# Antibody substitutions against a Pseudomonas aldolase

The target is the putative 4-hydroxy-4-methyl-2-oxoglutarate aldolase of Pseudomonas fluorescens.

Target sequence: MNHYLTPDLCDAYPELVQVLEPMFSNFGGRDSFGGEIVTIKCFEDNSLVKEQAELKGNGKVLVVDGGGSLRCALLGDMIAEKAAKNGWEGLVIYGCIRDVDVIAQTDLGVQALASHPKKTEKRGLGDLNVPVTFAGVTFHPGQYIYADNNGVIISPSPLKMPE

Starting antibody Fv, with heavy (HC) and light (LC) chains each numbered sequentially: VH: QVQLVQSGAEVKKPGSSVKVSCKASGGTSSRVDAHWVRQAPGQGLEYLGYIYLRNGSTNYNEKFKGRVTITADKSTSTAYMELSSLRSEDTAVYYCARDSDYFFYGGMHYWGQGTMVTVSS VL: DVVMTQSPLSLPVTLGQPASISCRSSQSLSLYPGNTELYWFQQRPGQSPRRLIYKASNRDSGVPDRFSGSGSGTDFTLKISRVEAEDVGVYYCMQGLFVLDTFGQGTKLEIK

The two are predicted to dock like this:
């Protein structure tokens, strides 16, 4: 059983929790994860995803607004393995990923729209730690995100599992 | 709260290895890094590396890569640092340190008492 | 590698007077506004390091309020408003943003 149960958190904290529209699939080896939000806004360029994965994760979750593009993958096995090694709890990607068989065995939470076999180019574009909006919610750096097989929620403050 | 207790002082010959232990008590979380830092006599603090206790992932200072191995035993709440191919310049006090259980409160909150390792012929 | 540079390296201070220690990082340590991965440690003679300040400006529990941290980005300061005899020791800054933590060289505070 995983660390977080999003239905229980929703029941316990109905006034704090916002629920993402149900458009993500769980691809990672961790089917339950959560932590402090840091954000990337990018479009078909995973340069900043790579750079952030190389930093110490410190129990953070990387929220990537990829514009919802279904034309290329923002995450592959090498970046995912780096993120896991560096202590990231997971990623939530408004966009696609690849290498899904390897990512499924990586000790990392990964939720994304779909898989796509083609990688992005790396042009160094995008914005770090700005507010991003997708799936019916706006994400601010320093807020908290929790995900499991039921869905994804955010909160302005850290939540404690009931009981 | 969390207390870190290290193994005792060691005297070693050049070319040998040393393994220092660091046992944690009073803590709860495996979602933290366990760090190793050393201090040669009269010198500053020098970072060796860490192990992420949840999954056993390690990262080492490049200066010590190939000679340092950091491990952990969750069942005994003990982290270990092994330094091989010892040289006289490895004479130092070796400290373990551990992050706060709550990630908000940041890194290296708890420190062990230090272990003196002397390398002499 | 991230280089942490402290100034001064030796700081003789008269009891009861203020002290100020600077730390500069070769790269920005700000994650986002209000969250900076900079830490200050005190090492009294013969003792293990003790953390004083976390995330640039927050005092740990039990640290006297005469200690304060400030700064953001690349430039940071530890201040002691009135130095007491028990403050003798070496002070280190450390960055925790990048994978491998790095320390400054240390600043030795002595009573003159």

Every structure here, and every gain, loss or tie in binding, is computed rather than measured.

## The loops around target K56

Design 1. LC L97 forms a backbone-to-backbone hydrogen bond with target K56. Can you tell whether LC L97Y damages the interface?

Result: Yes, predicted binding suffers badly, and the starting antibody remains the current lead. The variant cannot be placed reliably on the target. Tyrosine could make the same backbone bond, so its bulky ring may be the difficulty.

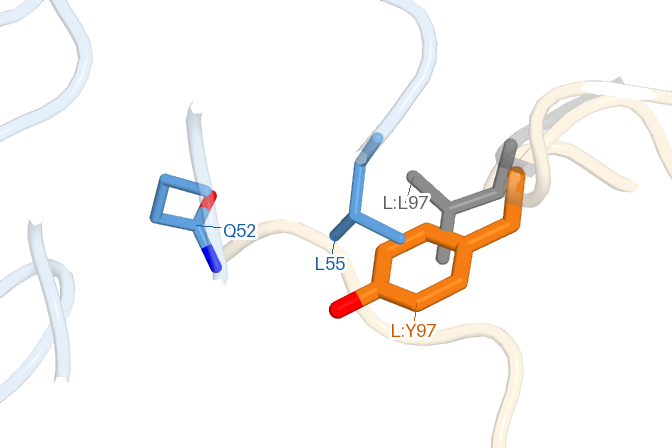
LC L97Y beside target Q52 and L55, with the old side chain gray, the new one orange and target residues blue. These views use one predicted model apiece and draw its polar contacts as dashes; the discussion ignores those that don't recur across predictions.

Design 2. HC G107 has no consistent contact with the target. Does binding survive HC G107Q intact?

Result: Yes, and it is predicted to improve, making this the current lead. The glutamine hydrogen-bonds to target K56, which also gains a salt bridge with HC D33 and contact with HC Y50. HC F103 now meets target G59. The amide plausibly helps organize a polar site around the lysine.

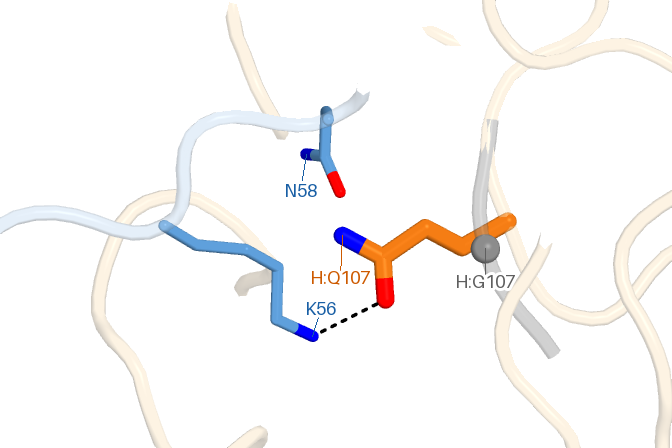
HC G107Q with target K56 and N58.

## CDR-H2 and CDR-L3

Design 3. HC R54 lies against target R30, another positively charged residue. After HC R54S, does binding go down?

Result: No, predicted binding rises sharply instead, and this becomes the current lead. The serine hydrogen-bonds to target R30 and E89, and its backbone also bonds to that arginine. HC S57 and HC N59 gain bonds to the target backbone at A84 and K85, respectively, though LC N35 loses its bond to target E36. A small, neutral side chain probably relieves repulsion and lets the loop settle.

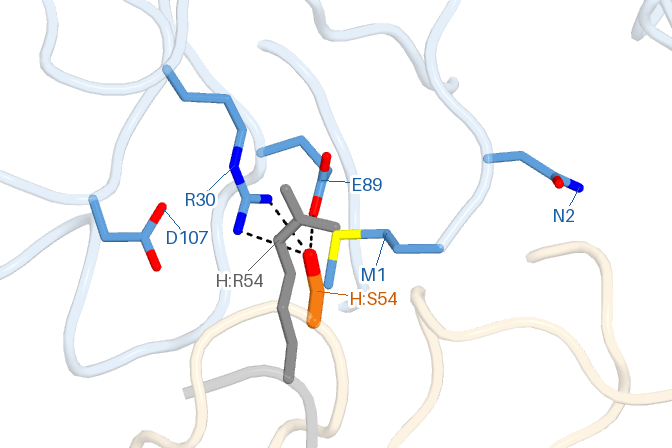
HC R54S among target R30, E89 and D107.

Design 4. LC L97 now only grazes target L55 and K56, while LC V99 rests against target L55 and N86. Would you expect LC L97I with LC V99L to damage the interface?

Result: Yes, modelled binding suffers greatly, and neither substitution is kept. LC I97 still makes only glancing contact, while LC L99 trades target L55 for K56. Farther away, HC Y52 loses its bond to target E89. Both substitutions preserve hydrophobicity, so shape is the likely problem, though neither can be blamed alone.

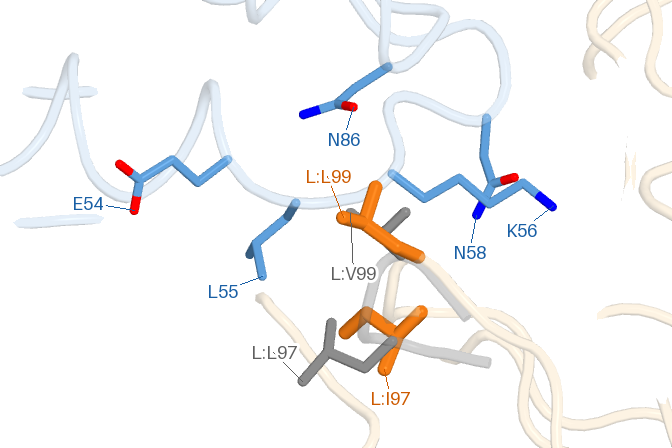
LC L97I and LC V99L near target L55, K56 and N86.

Design 5. LC F98 leans on target L55. Does binding come through LC F98Y intact?

Result: Yes, it is predicted to stay about the same, and the current lead is unchanged. Tyrosine keeps the contact with target L55, suggesting that the ring does the work and the hydroxyl adds little.

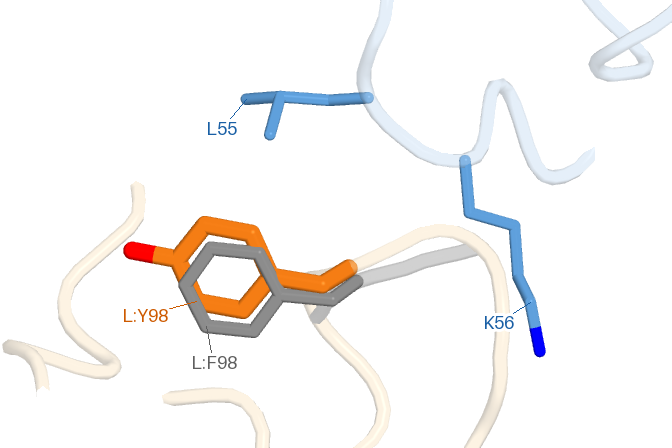
LC F98Y beside target L55 and K56.

Design 6. HC S54 hydrogen-bonds to target R30 and E89. After HC S54K, does binding fall?

Result: Yes, predicted binding falls steeply, so serine stays. No dependable binding arrangement emerges. Lysine restores a long, positive side chain near target R30, which may revive the repulsion suspected with arginine.

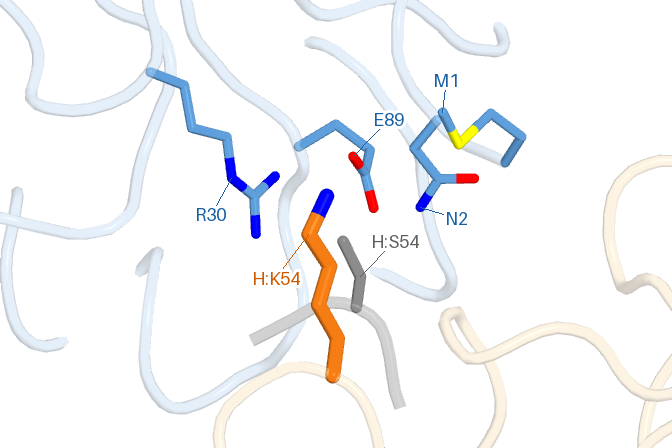
HC S54K near target R30 and E89.

## Across the heavy-chain face

Design 7. HC S57 bonds to the backbone of target A84 and touches K85, while HC F104 brushes target E36 and Y144. Can you tell whether HC S57A with HC F104Y harms the interface?

Result: No, the pair is predicted to benefit binding, and both enter the current lead. HC A57 gives up the hydrogen bond but stays against target K85, and HC Y104 keeps the same faint contacts. These contacts do not explain the gain or show which substitution supplies it.

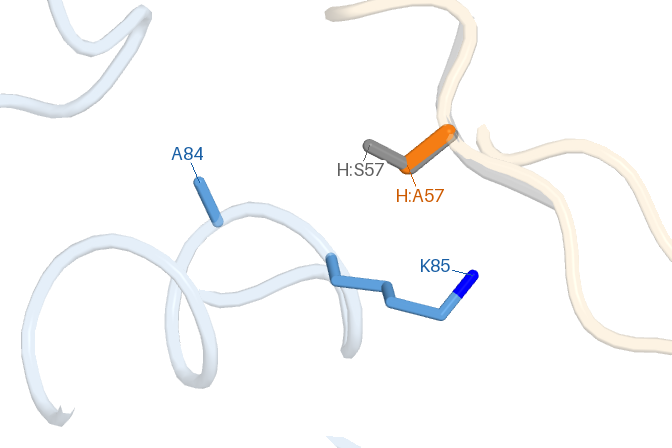
HC S57A beside target A84 and K85.

Design 8. HC F103 sits against target E36, N58 and K60, and LC V99 against target L55 and N86. Does binding survive HC F103D with LC V99D?

Result: No, it weakens severely in the prediction, and the pair is dropped. The antibody has no reliable placement. Burying carboxylates where hydrophobic groups sat is probably costly, especially near acidic target E36, but the two effects cannot be separated.

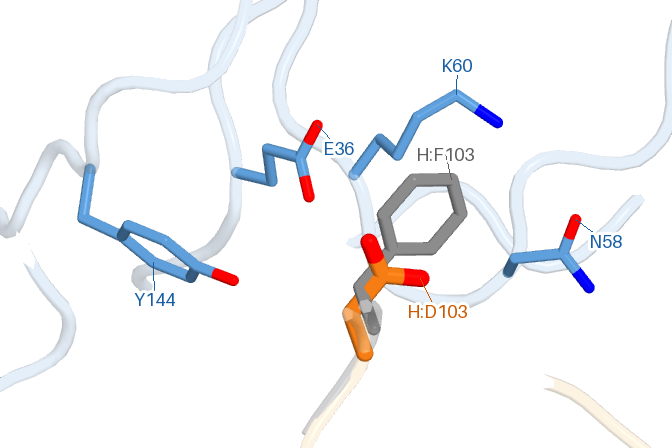
HC F103D, overlaid on the earlier design's pose, with target E36, N58, K60 and Y144.

Design 9. HC R31 hydrogen-bonds to target Y4 and the backbone of target G34, and also touches target E89. After HC R31N, does binding go down?

Result: No, computed binding stays roughly level, and the current lead keeps arginine. Asparagine retains only the contact with target E89, so the arginine's hydrogen bonds appear dispensable.

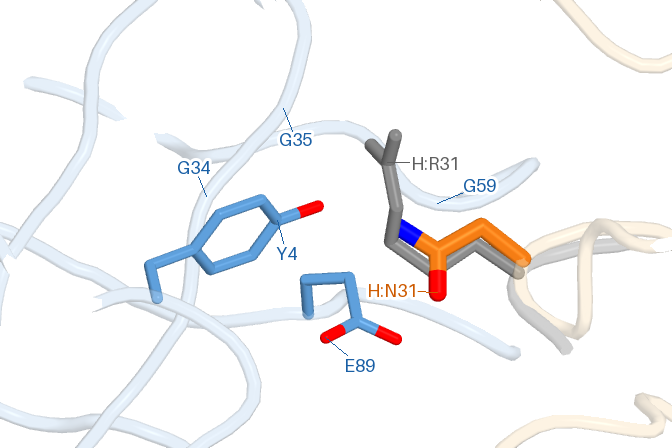
HC R31N with target Y4, G34 and E89.

Design 10. HC Y52 lies against target G59, G87 and E89, hydrogen-bonding to the last, while HC A57 touches target K85. Would HC Y52F with HC A57L damage the interface?

Result: Yes, binding is expected to suffer, and neither is carried forward. HC F52 shifts to target N58, HC L57 only skims the surface, and HC S54 loses its bonds to target R30. The missing hydroxyl, the larger leucine or both may displace the loop.

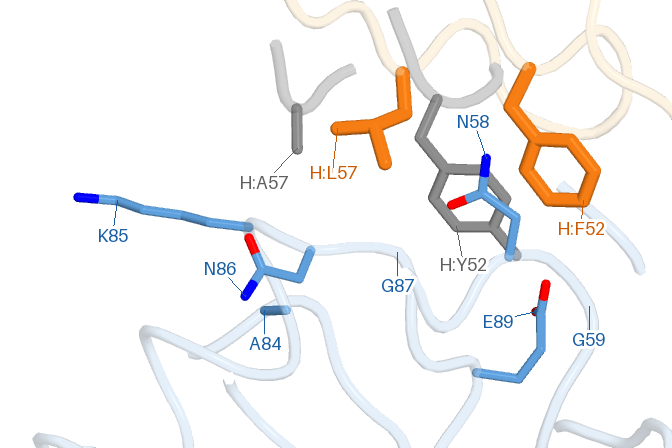
HC Y52F and HC A57L among target N58, K85, G87 and E89.

Design 11. HC R31 contacts target Y4, G34 and E89, and HC S54 bonds to target R30 and E89. Does binding withstand HC R31N with HC S54R?

Result: No, predicted binding weakens greatly, and the current lead stands. HC R54 forms a salt bridge with target E89 but again presses against target R30, and HC N59 loses its bond to target K85. Since HC R31N alone is neutral, the returning arginine is the likely cause, its charge and bulk outweighing the salt bridge.

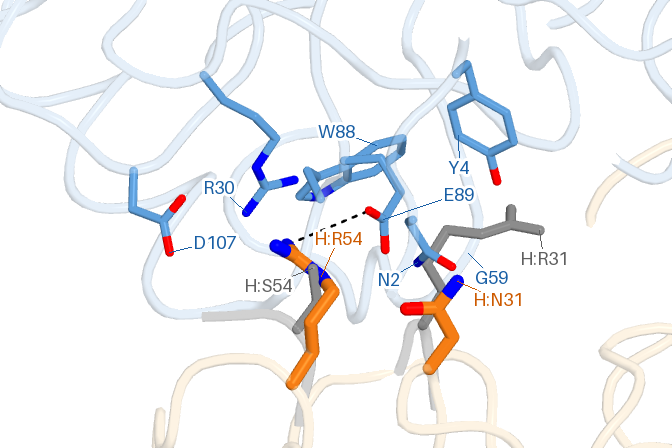
HC R31N and HC S54R near target N2, Y4, R30 and E89.

## CDR-L3 and its heavy-chain partners

Design 12. HC A57 meets target K85, and LC V99 meets target L55 and N86. After HC A57V with LC V99Q, does binding drop?

Result: Yes, modelled binding drops a long way, and both are discarded. The complex is too uncertain for its contacts to be read. A branched valine may crowd its site, or polar glutamine may suit target L55 poorly.

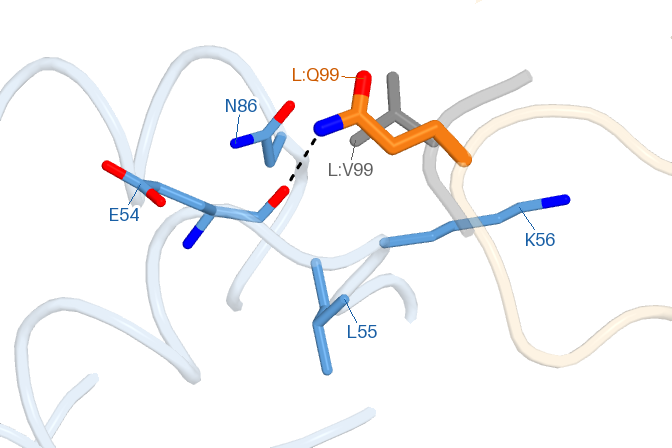
LC V99Q with target L55, K56 and N86.

Design 13. HC G106 makes no lasting target contact, and LC F98 rests on target L55. Can you tell whether HC G106T with LC F98Y damages the interface?

Result: No, predicted binding benefits, and this becomes the current lead. HC T106 still lacks a steady target partner, and LC Y98 stays on target L55. HC F103 and HC Y104 gain contact with target P158, the latter also with target Y144. HC R31 loses its bond to target Y4, and HC D33 its salt bridge to target K56. Because LC F98Y alone is neutral in an earlier background, threonine may help by shaping CDR-H3, though a joint effect remains possible.

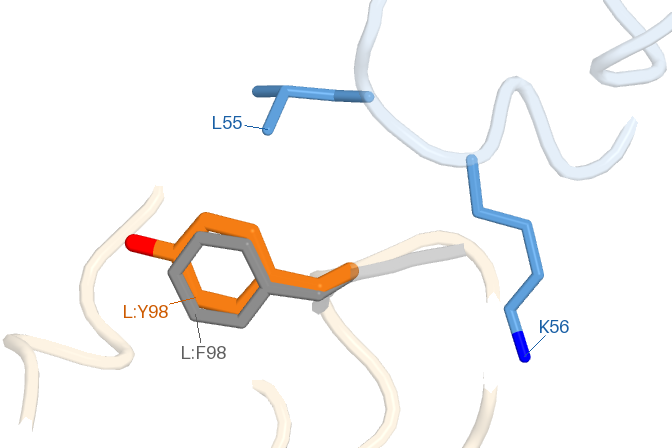
LC F98Y with target L55 and K56.

Design 14. HC Y50 lies against target K56, and LC V99 against target N86. Does binding survive HC Y50F with LC V99P intact?

Result: Yes, it is predicted to hold about level, and the current lead is retained. HC F50 keeps its contact, while LC P99 touches target L55 and K56. HC D33 regains its salt bridge, but HC S54 loses its bond to target E89 and its backbone bond to target R30. The gains and losses may cancel.

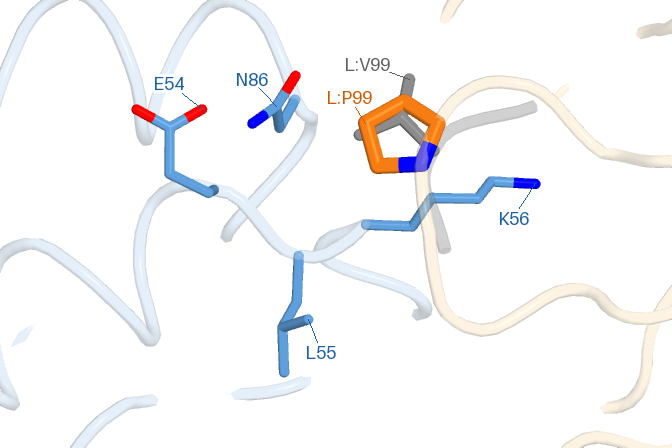
LC V99P near target L55, K56 and N86.

## The whole interface

The best overall is design 13, predicted to bind far better than the start. It carries HC R54S, S57A, F104Y, G106T and G107Q, plus LC F98Y.

Final sequence: VH: QVQLVQSGAEVKKPGSSVKVSCKASGGTSSRVDAHWVRQAPGQGLEYLGYIYLSNGATNYNEKFKGRVTITADKSTSTAYMELSSLRSEDTAVYYCARDSDYFYYTQMHYWGQGTMVTVSS VL: DVVMTQSPLSLPVTLGQPASISCRSSQSLSLYPGNTELYWFQQRPGQSPRRLIYKASNRDSGVPDRFSGSGSGTDFTLKISRVEAEDVGVYYCMQGLYVLDTFGQGTKLEIK

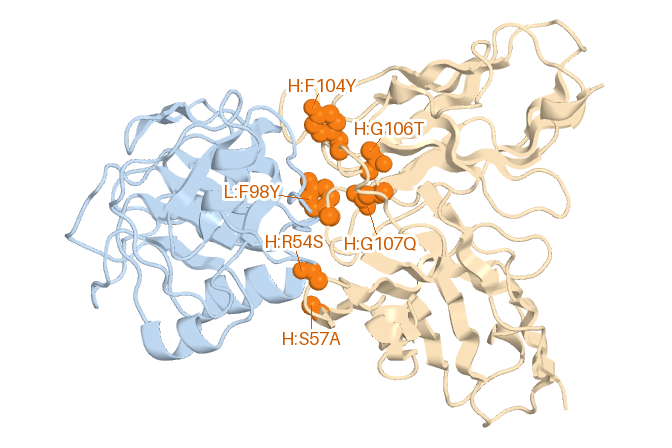
The final complex, with the target pale blue, the binder pale orange and side chains that differ from the start as orange spheres.

The predictions most clearly favor a small, neutral hydrogen-bonding residue at HC 54, facing target R30 and E89, and glutamine at HC 107, reaching target K56 and N58. Paired substitutions give less direct support for tyrosine at HC 52, a small residue at HC 57, threonine at HC 106, and aromatic rings at HC 103 and 104 near target P158.

On the light chain, they favor leucine at LC 97, phenylalanine or tyrosine at LC 98 against target L55, and a compact nonpolar residue at LC 99. LC L31, LC Y32 and the salt bridge from LC D101 to target K56 also support the modelled interface, although no design varies them.

The predictions argue against long, positive side chains at HC 54 and tyrosine at LC 97. Leucine, aspartate and glutamine at LC 99 also warrant caution, since each appears in a pair with a large predicted loss.